# Designing a minibinder against a Snodgrassella DUF6911 protein

The chemical problem at this site is that greasy and polar groups lie side by side. The target, a DUF6911 family protein from Snodgrassella, presents strands that mix serine and threonine hydroxyls with hydrophobic side chains, bordered by acidic residues. A binder has to cover this surface without leaving polar groups buried and unpaired.

Target sequence: MKFSLSWIINDDGGNTHLVDLSTIGYYLKLLKNNSGSITLDRLDNEIGAISLQVLSDKNQYLLTLGEDNGSEYIVRSYFNKLAKGEMIDILGDNWDARHLTHNYDIVINAFKSFYITGDVSRDLLS

Starting 86-residue minibinder: MFKEIKFRPLNFRKTERKARYRVLLRRKNPDGTPEIFRFKVESDAPDPESLLKEIIKAAAEVLKEQGITDPDNWTLFIAGILYVKR

Modelled complex:
Amino acid sequence: MKFSLSWIINDDGGNTHLVDLSTIGYYLKLLKNNSGSITLDRLDNEIGAISLQVLSDKNQYLLTLGEDNGSEYIVRSYFNKLAKGEMIDILGDNWDARHLTHNYDIVINAFKSFYITGDVSRDLLS
Amino acid sequence: MFKEIKFRPLNFRKTERKARYRVLLRRKNPDGTPEIFRFKVESDAPDPESLLKEIIKAAAEVLKEQGITDPDNWTLFIAGILYVKR
């Protein structure tokens, strides 16, 4: 599998095609408790899970996974049915709070799963 | 010429009419401190080259609004935003 990693974290950004778990972990650590985004794109496939993204702001994380199923492009996301459906500003856009998590480990697990397997569990991102 | 960060565009055209992009304009001042502008672009561009042209134009307009007409020292960082359909 071939990947590209891109980020905008606080006041800096970049991308690399030299992607491994240690590189992913480095930028996820930089994102922790900071504002920004990280996107992990799959370059060798246009069907299935293609793009995993995390937005971080206000110590909350929004995970999204772009997927092409052959007929449409859909976005899977984290969803906490137990949270209140209020709107929260994340990086200048309003988001339903049920799509947000405070749990950094969920973010790590999603990126690791996508890098290793090319997908993320539907139990995590629906 | 902007220094650009290339990333693979998301295929928003199958699920959204327009896509949104976060853009960071950055340079280092002589004293080492960063100078930064942030903005968003909505685009229905059909391919990465057309999208990049739109974003470069918008970035140049942001700099022009600040009295900056020479983009040579500015780096451009672009991140697409994945939105959950409501």

All structures here are modelled, and every effect on binding comes from a computed interface score rather than an experiment. Each design mutates the baseline, meaning the best binder so far, and is compared with it.

## The edges and centre of the target's sheet

Lys14His with Leu24Ala scores far below the baseline. In the starting binder, loop residue Lys14 forms a salt bridge with target Asp68, and Leu24 on strand 2 rests against target Asp11 and Asp12. The mutant has no reliable modelled pose, so losing the charge, the packing or both could be responsible.

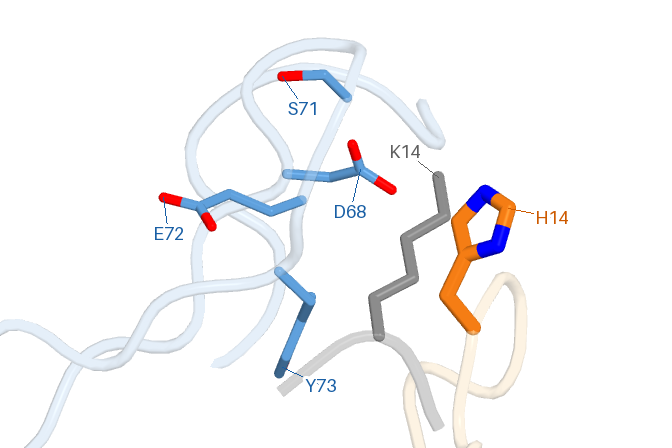
Lys14His, overlaid on the earlier pose near target Asp68, Glu72 and Tyr73, with the old side chain gray, the new one orange and target residues blue. Each close-up shows one of several predicted models, with close polar atoms joined by dashes; the text goes by what most predictions agree on, which may be fewer bonds.

Ala79Gln, on strand 4, is predicted to boost binding. Alanine only touches target Ile8. Glutamine keeps that contact, reaches target Trp7, and hydrogen-bonds to the target's Ser6 backbone and its Ser6, Ser37 and Thr39 hydroxyls. An amide both donates and accepts hydrogen bonds, which probably suits this cluster. This becomes the baseline.

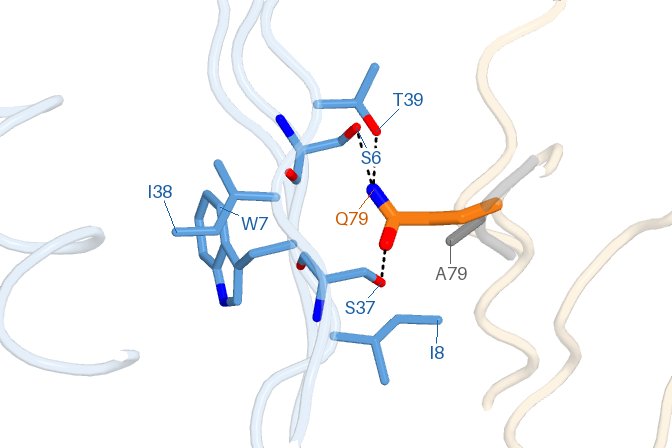
Ala79Gln among target Ser6, Ile8, Ser37 and Thr39.

Val84Ala scores level with the baseline and is not kept. Valine, in the binder's C-terminal loop, leans on target Trp95 and His99, while alanine only grazes them. That packing apparently contributes little.

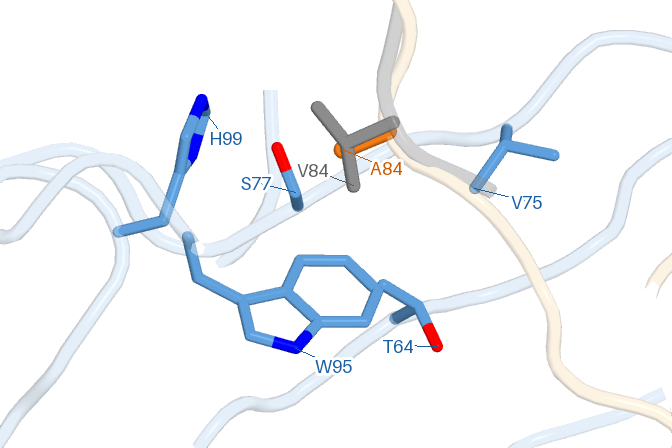
Val84Ala near target Trp95 and His99.

Asn11Gln leaves predicted binding about the same. This binder loop residue goes from brushing target Thr39 and Asp41 to hydrogen-bonding with target Ser6. The bond may merely replace one to water, and Asn11 stays.

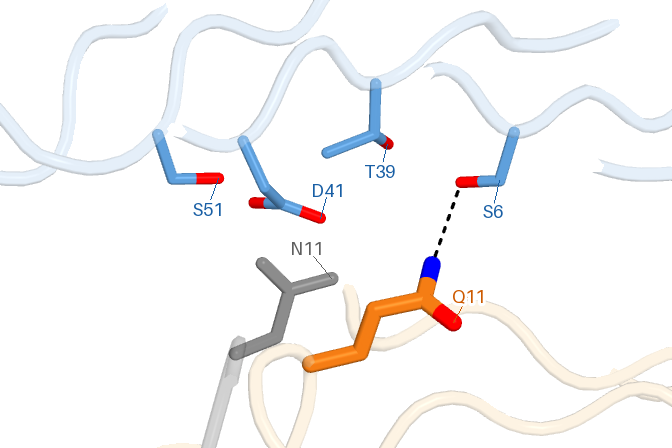
Asn11Gln near target Ser6, Thr39 and Asp41.

Asn11Leu, Ile81Val and Tyr83Phe together also tie with the baseline and are set aside. Leucine settles against target Asp41, Ile50 and Ser51, and phenylalanine keeps tyrosine's contact with target Trp95, but the shorter valine loosens its hold on that ring. Small gains and losses may cancel.

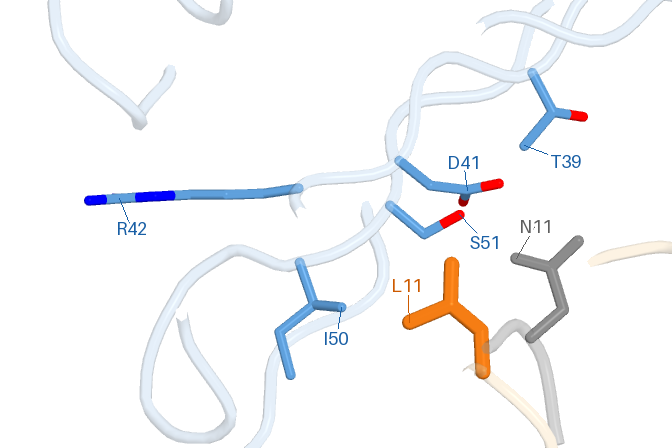
Asn11Leu near target Asp41, Ile50 and Ser51.

Arg8Gln, Leu24Phe and Ile81Leu make a far poorer predicted binder. The binder's Arg8 loses hydrogen bonds to target Ser4 and His17, position 24 loses target Asp12, and position 81 leaves target Trp95. Binder Gln79 also gives up its backbone bond to target Ser6. The damage is too widespread to assign to one mutation.

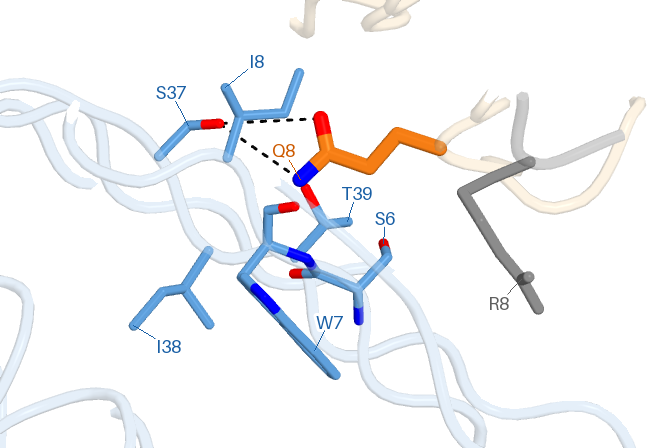
Arg8Gln, with the old binder overlaid on the new pose, and target Ser6, Ile8, Ser37 and Thr39.

## Around target Trp95 and the Asp11 loop

Tyr83Arg with Val84Phe is superior by the score. Arginine makes less contact with target Trp95 than tyrosine did, but phenylalanine extends valine's footprint from target Trp95 and His99 to Thr64, Val75 and Ser77. Elsewhere, binder Arg13 gains a salt bridge to target Glu46. Broader coverage is a plausible cause, though neither mutation is tested alone. Both are carried forward.

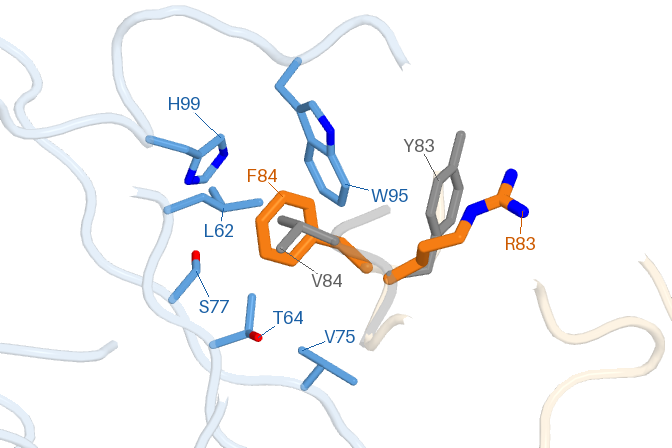
Val84Phe and Tyr83Arg near target Thr64, Val75, Trp95 and His99.

Leu24Phe, Lys40Gln and Ile81Arg are predicted to diminish binding sharply, and no dependable pose emerges. In the baseline, Lys40 on strand 3 pairs with target Asp93 and bonds to the backbone of target Leu91 and Gly92. Glutamine cannot replace that charge, while the other mutations alter nonpolar contacts with target Ile8 and Trp95.

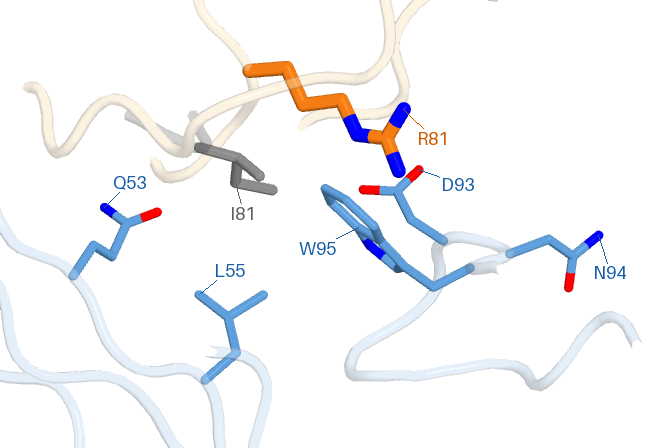
Ile81Arg near target Gln53, Leu55 and Trp95.

Arg26Tyr, Phe77His and Leu82Pro are far inferior by the score, again without a trustworthy pose. The baseline's Arg26 bonds to the target's Asp11 backbone, Phe77 covers target Ile8, Gly13 and Gly14, and Leu82 lies across the sheet with a backbone bond to target Gln53. Proline lacks an amide hydrogen and distorts strands, making it one suspect.

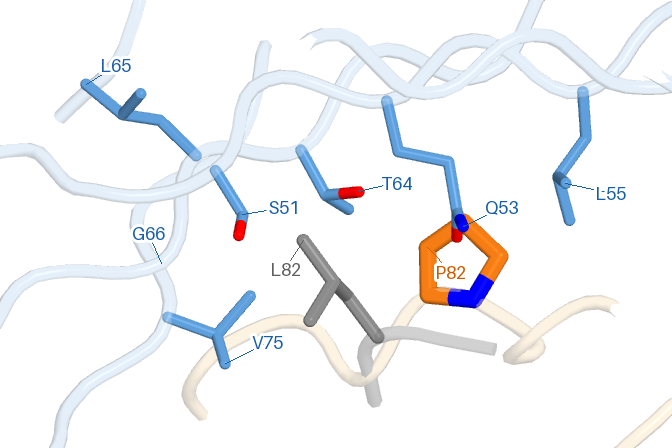
Leu82Pro, overlaid on the earlier pose near target Ser51, Gln53, Thr64 and Val75.

Pro34Ile, on strand 3, makes no real difference to the score and is dropped. Proline only skims target Asp11 and isoleucine makes no lasting contact, so little seems to be at stake.

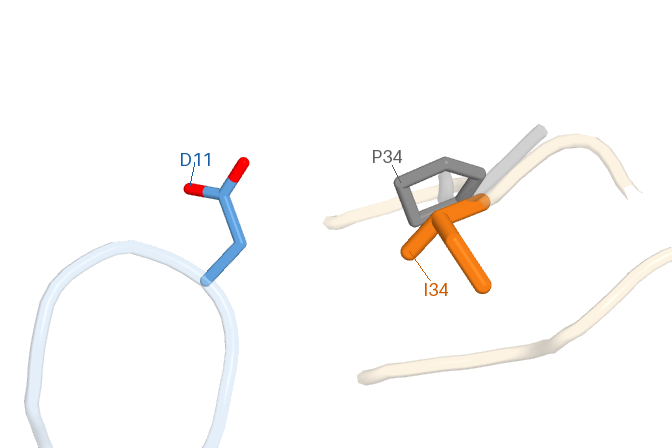
Pro34Ile beside target Asp11.

Leu24Ala, Ile36Tyr and Ile78Val score well below the baseline. Tyrosine adds a hydrogen bond to the target's Asp11 backbone, but alanine no longer reaches target Asp11 or Asp12, and valine loses a faint touch on target Ile8. Binder Arg26 and Arg38 also lose their backbone bonds to this loop, which may outweigh the new one.

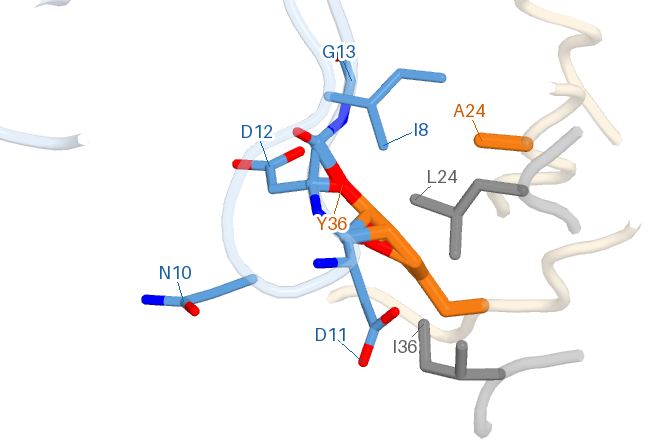
Leu24Ala and Ile36Tyr near target Ile8, Asp11 and Asp12.

Ile81Met with Phe84Trp gives a poorer predicted binder. Methionine gives up isoleucine's contact with target Trp95, and tryptophan, though larger than phenylalanine, loses target Thr64. Either could reflect a worse fit of shape.

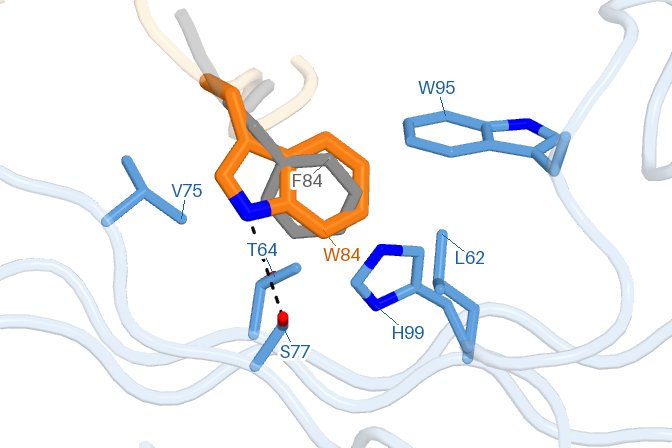
Phe84Trp near target Thr64, Val75, Trp95 and His99.

## The binder's N-terminal loop and its strand contacts

Lys6Tyr, Arg8Met and Phe84Gln together score above the baseline. Tyrosine firms up a light contact with target Gly14. Methionine trades arginine's salt bridge with target Asp41 for contacts with target Asn15 and His17, while binder Leu10 now meets target Asp41 and Leu43. Glutamine exchanges ring packing for a hydrogen bond to the target's Val75 backbone, so position 84 need not be aromatic. All three are kept, with the credit unresolved.

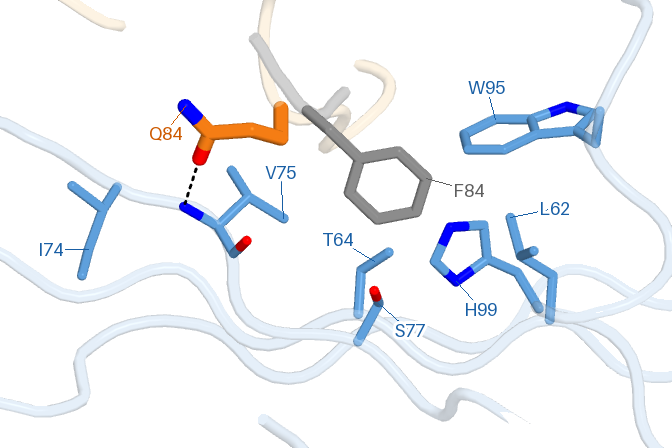
Phe84Gln near target Val75, Ser77 and Trp95.

Leu10Gln is a better predicted binder and becomes the baseline. Both side chains lie against target Asp41 and Leu43, so the contacts do not readily explain the gain. An amide may simply be more comfortable beside a carboxylate.

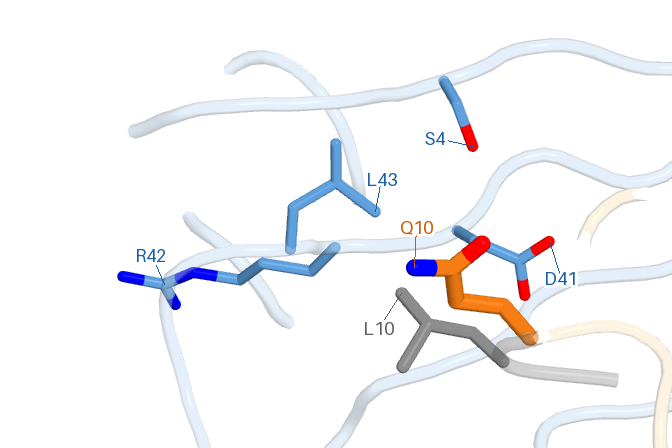
Leu10Gln near target Asp41, Arg42 and Leu43.

Arg26Thr, Arg38Gln and Arg83Met are predicted to diminish binding greatly. The binder's salt bridges from Arg26 to target Asp12 and from Arg38 to target Asp11 both vanish. Methionine still touches target Trp95 but loses arginine's bond to the target's Asn94 backbone. Removing so much positive charge from an acidic surface is the likely problem.

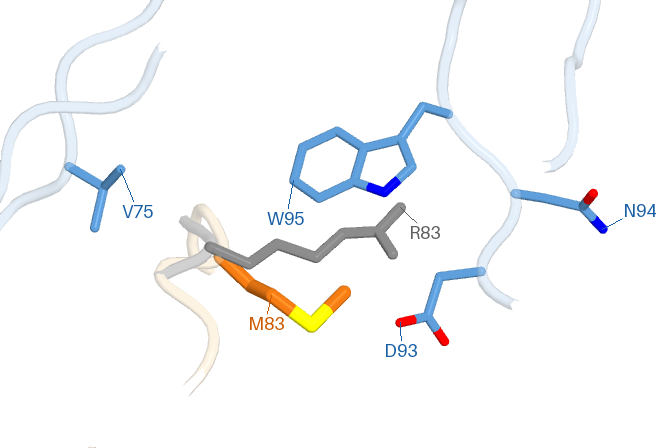
Arg83Met near target Asp93, Asn94 and Trp95.

Asn11Leu, Lys18Asn and Ile36Gly are superior by the score and are all retained. Position 11 loses a hydrogen bond to target Ser6, position 18 makes no stable contact before or after, and glycine weakens the contact with target Asp11. The benefit may be indirect, since the binder's N-terminal segment shifts: Phe7 gains a backbone bond to target Asn15, Met8 moves to target Thr39, and Pro9 meets target Ser4.

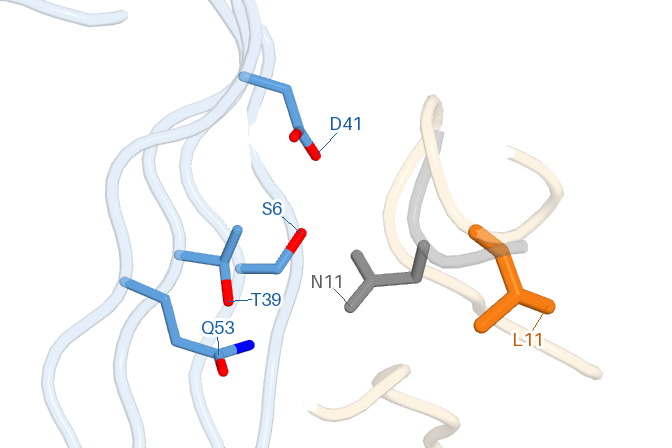
Asn11Leu near target Ser6, Thr39 and Asp41.

Phe7Trp, Met8Phe and Arg13Asp make a much poorer predicted binder. Position 7 loses its backbone bond, and position 8 moves from target Thr39 to Ser6. Arg13 had paired with target Glu46 and Asp68, whereas aspartate, which those acids should repel, makes no lasting contact.

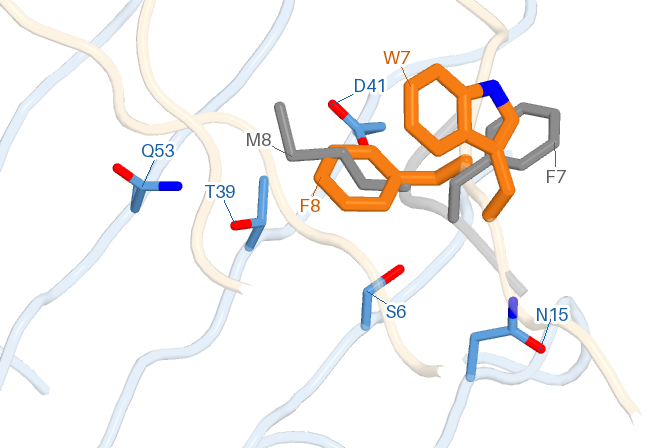
Met8Phe and Phe7Trp near target Ser6, Asn15 and Thr39.

Phe7Trp, Arg38Ala and Gln79Gly score below the baseline. Position 7 again loses its bond to target Asn15. Alanine replaces the salt bridge to target Asp11 with a backbone bond, and glycine abandons the target's hydroxyl cluster. That last loss fits the earlier gain from Gln79, although it is not isolated here.

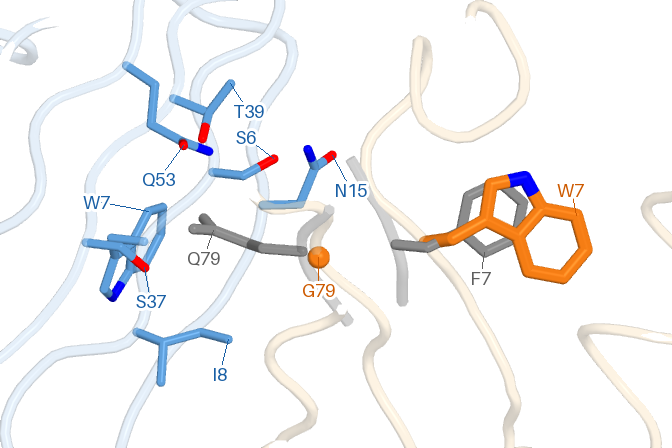
Gln79Gly and Phe7Trp near target Ser6, Asn15, Ser37 and Thr39.

Thr15Arg, Gly36Ser and Phe77Leu are markedly inferior by the score. Arginine gains a salt bridge to target Asp68 but forfeits threonine's contacts with target Tyr73, Ile74 and Val75. Serine touches target Asp11 more firmly, while leucine falls short of target Ile8. The added charge apparently cannot make up for the lost packing.

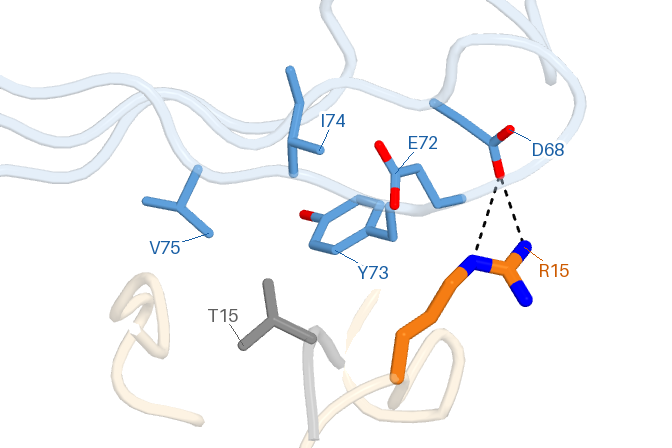
Thr15Arg near target Asp68, Glu72, Tyr73 and Val75.

## The interface as a whole

The best design is the baseline established by Asn11Leu, Lys18Asn and Ile36Gly. It also carries Lys6Tyr, Arg8Met, Leu10Gln, Ala79Gln, Tyr83Arg and Val84Gln, and it scores far above the start, with a confidently modelled interface.

Final sequence: MFKEIYFMPQLFRKTERNARYRVLLRRKNPDGTPEGFRFKVESDAPDPESLLKEIIKAAAEVLKEQGITDPDNWTLFIQGILRQKR

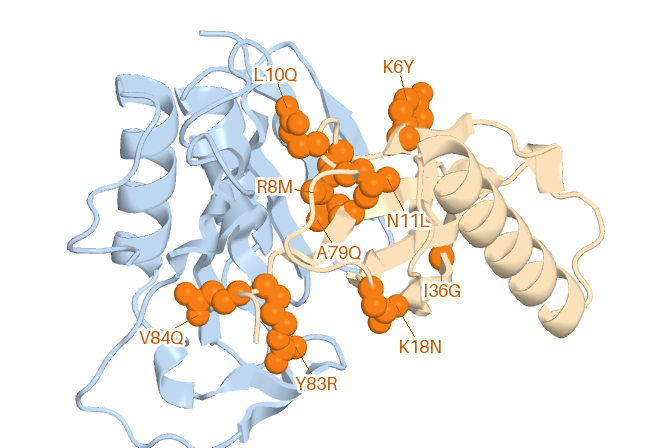
The final complex, with the target pale blue, the binder pale orange and side chains that differ from the start as orange spheres.

The predictions favor glutamine at binder position 79, facing target Ser6, Ser37 and Thr39, and at position 10, beside target Asp41. These are the only gains traced to single mutations.

On evidence from grouped mutations, they also favor positive charges facing the target's acids: binder Arg13 for Glu46 and Asp68, Arg26 for Asp12, Arg38 for Asp11, and Lys40 for Asp93. Between these, the binder's Leu24 and Phe77 cover target Ile8, its Ile81 meets target Trp95, and its Thr15 and Leu82 lie against target Val75. The binder's backbone at Gly80 and Leu82 bonds to target Gln53.

Binder positions 11, 34 and 84 appear more forgiving. The changes to avoid are those seen in poorer predicted binders: stripping or reversing the positive charges, resizing Leu24, replacing Phe77, and putting proline into strand 4.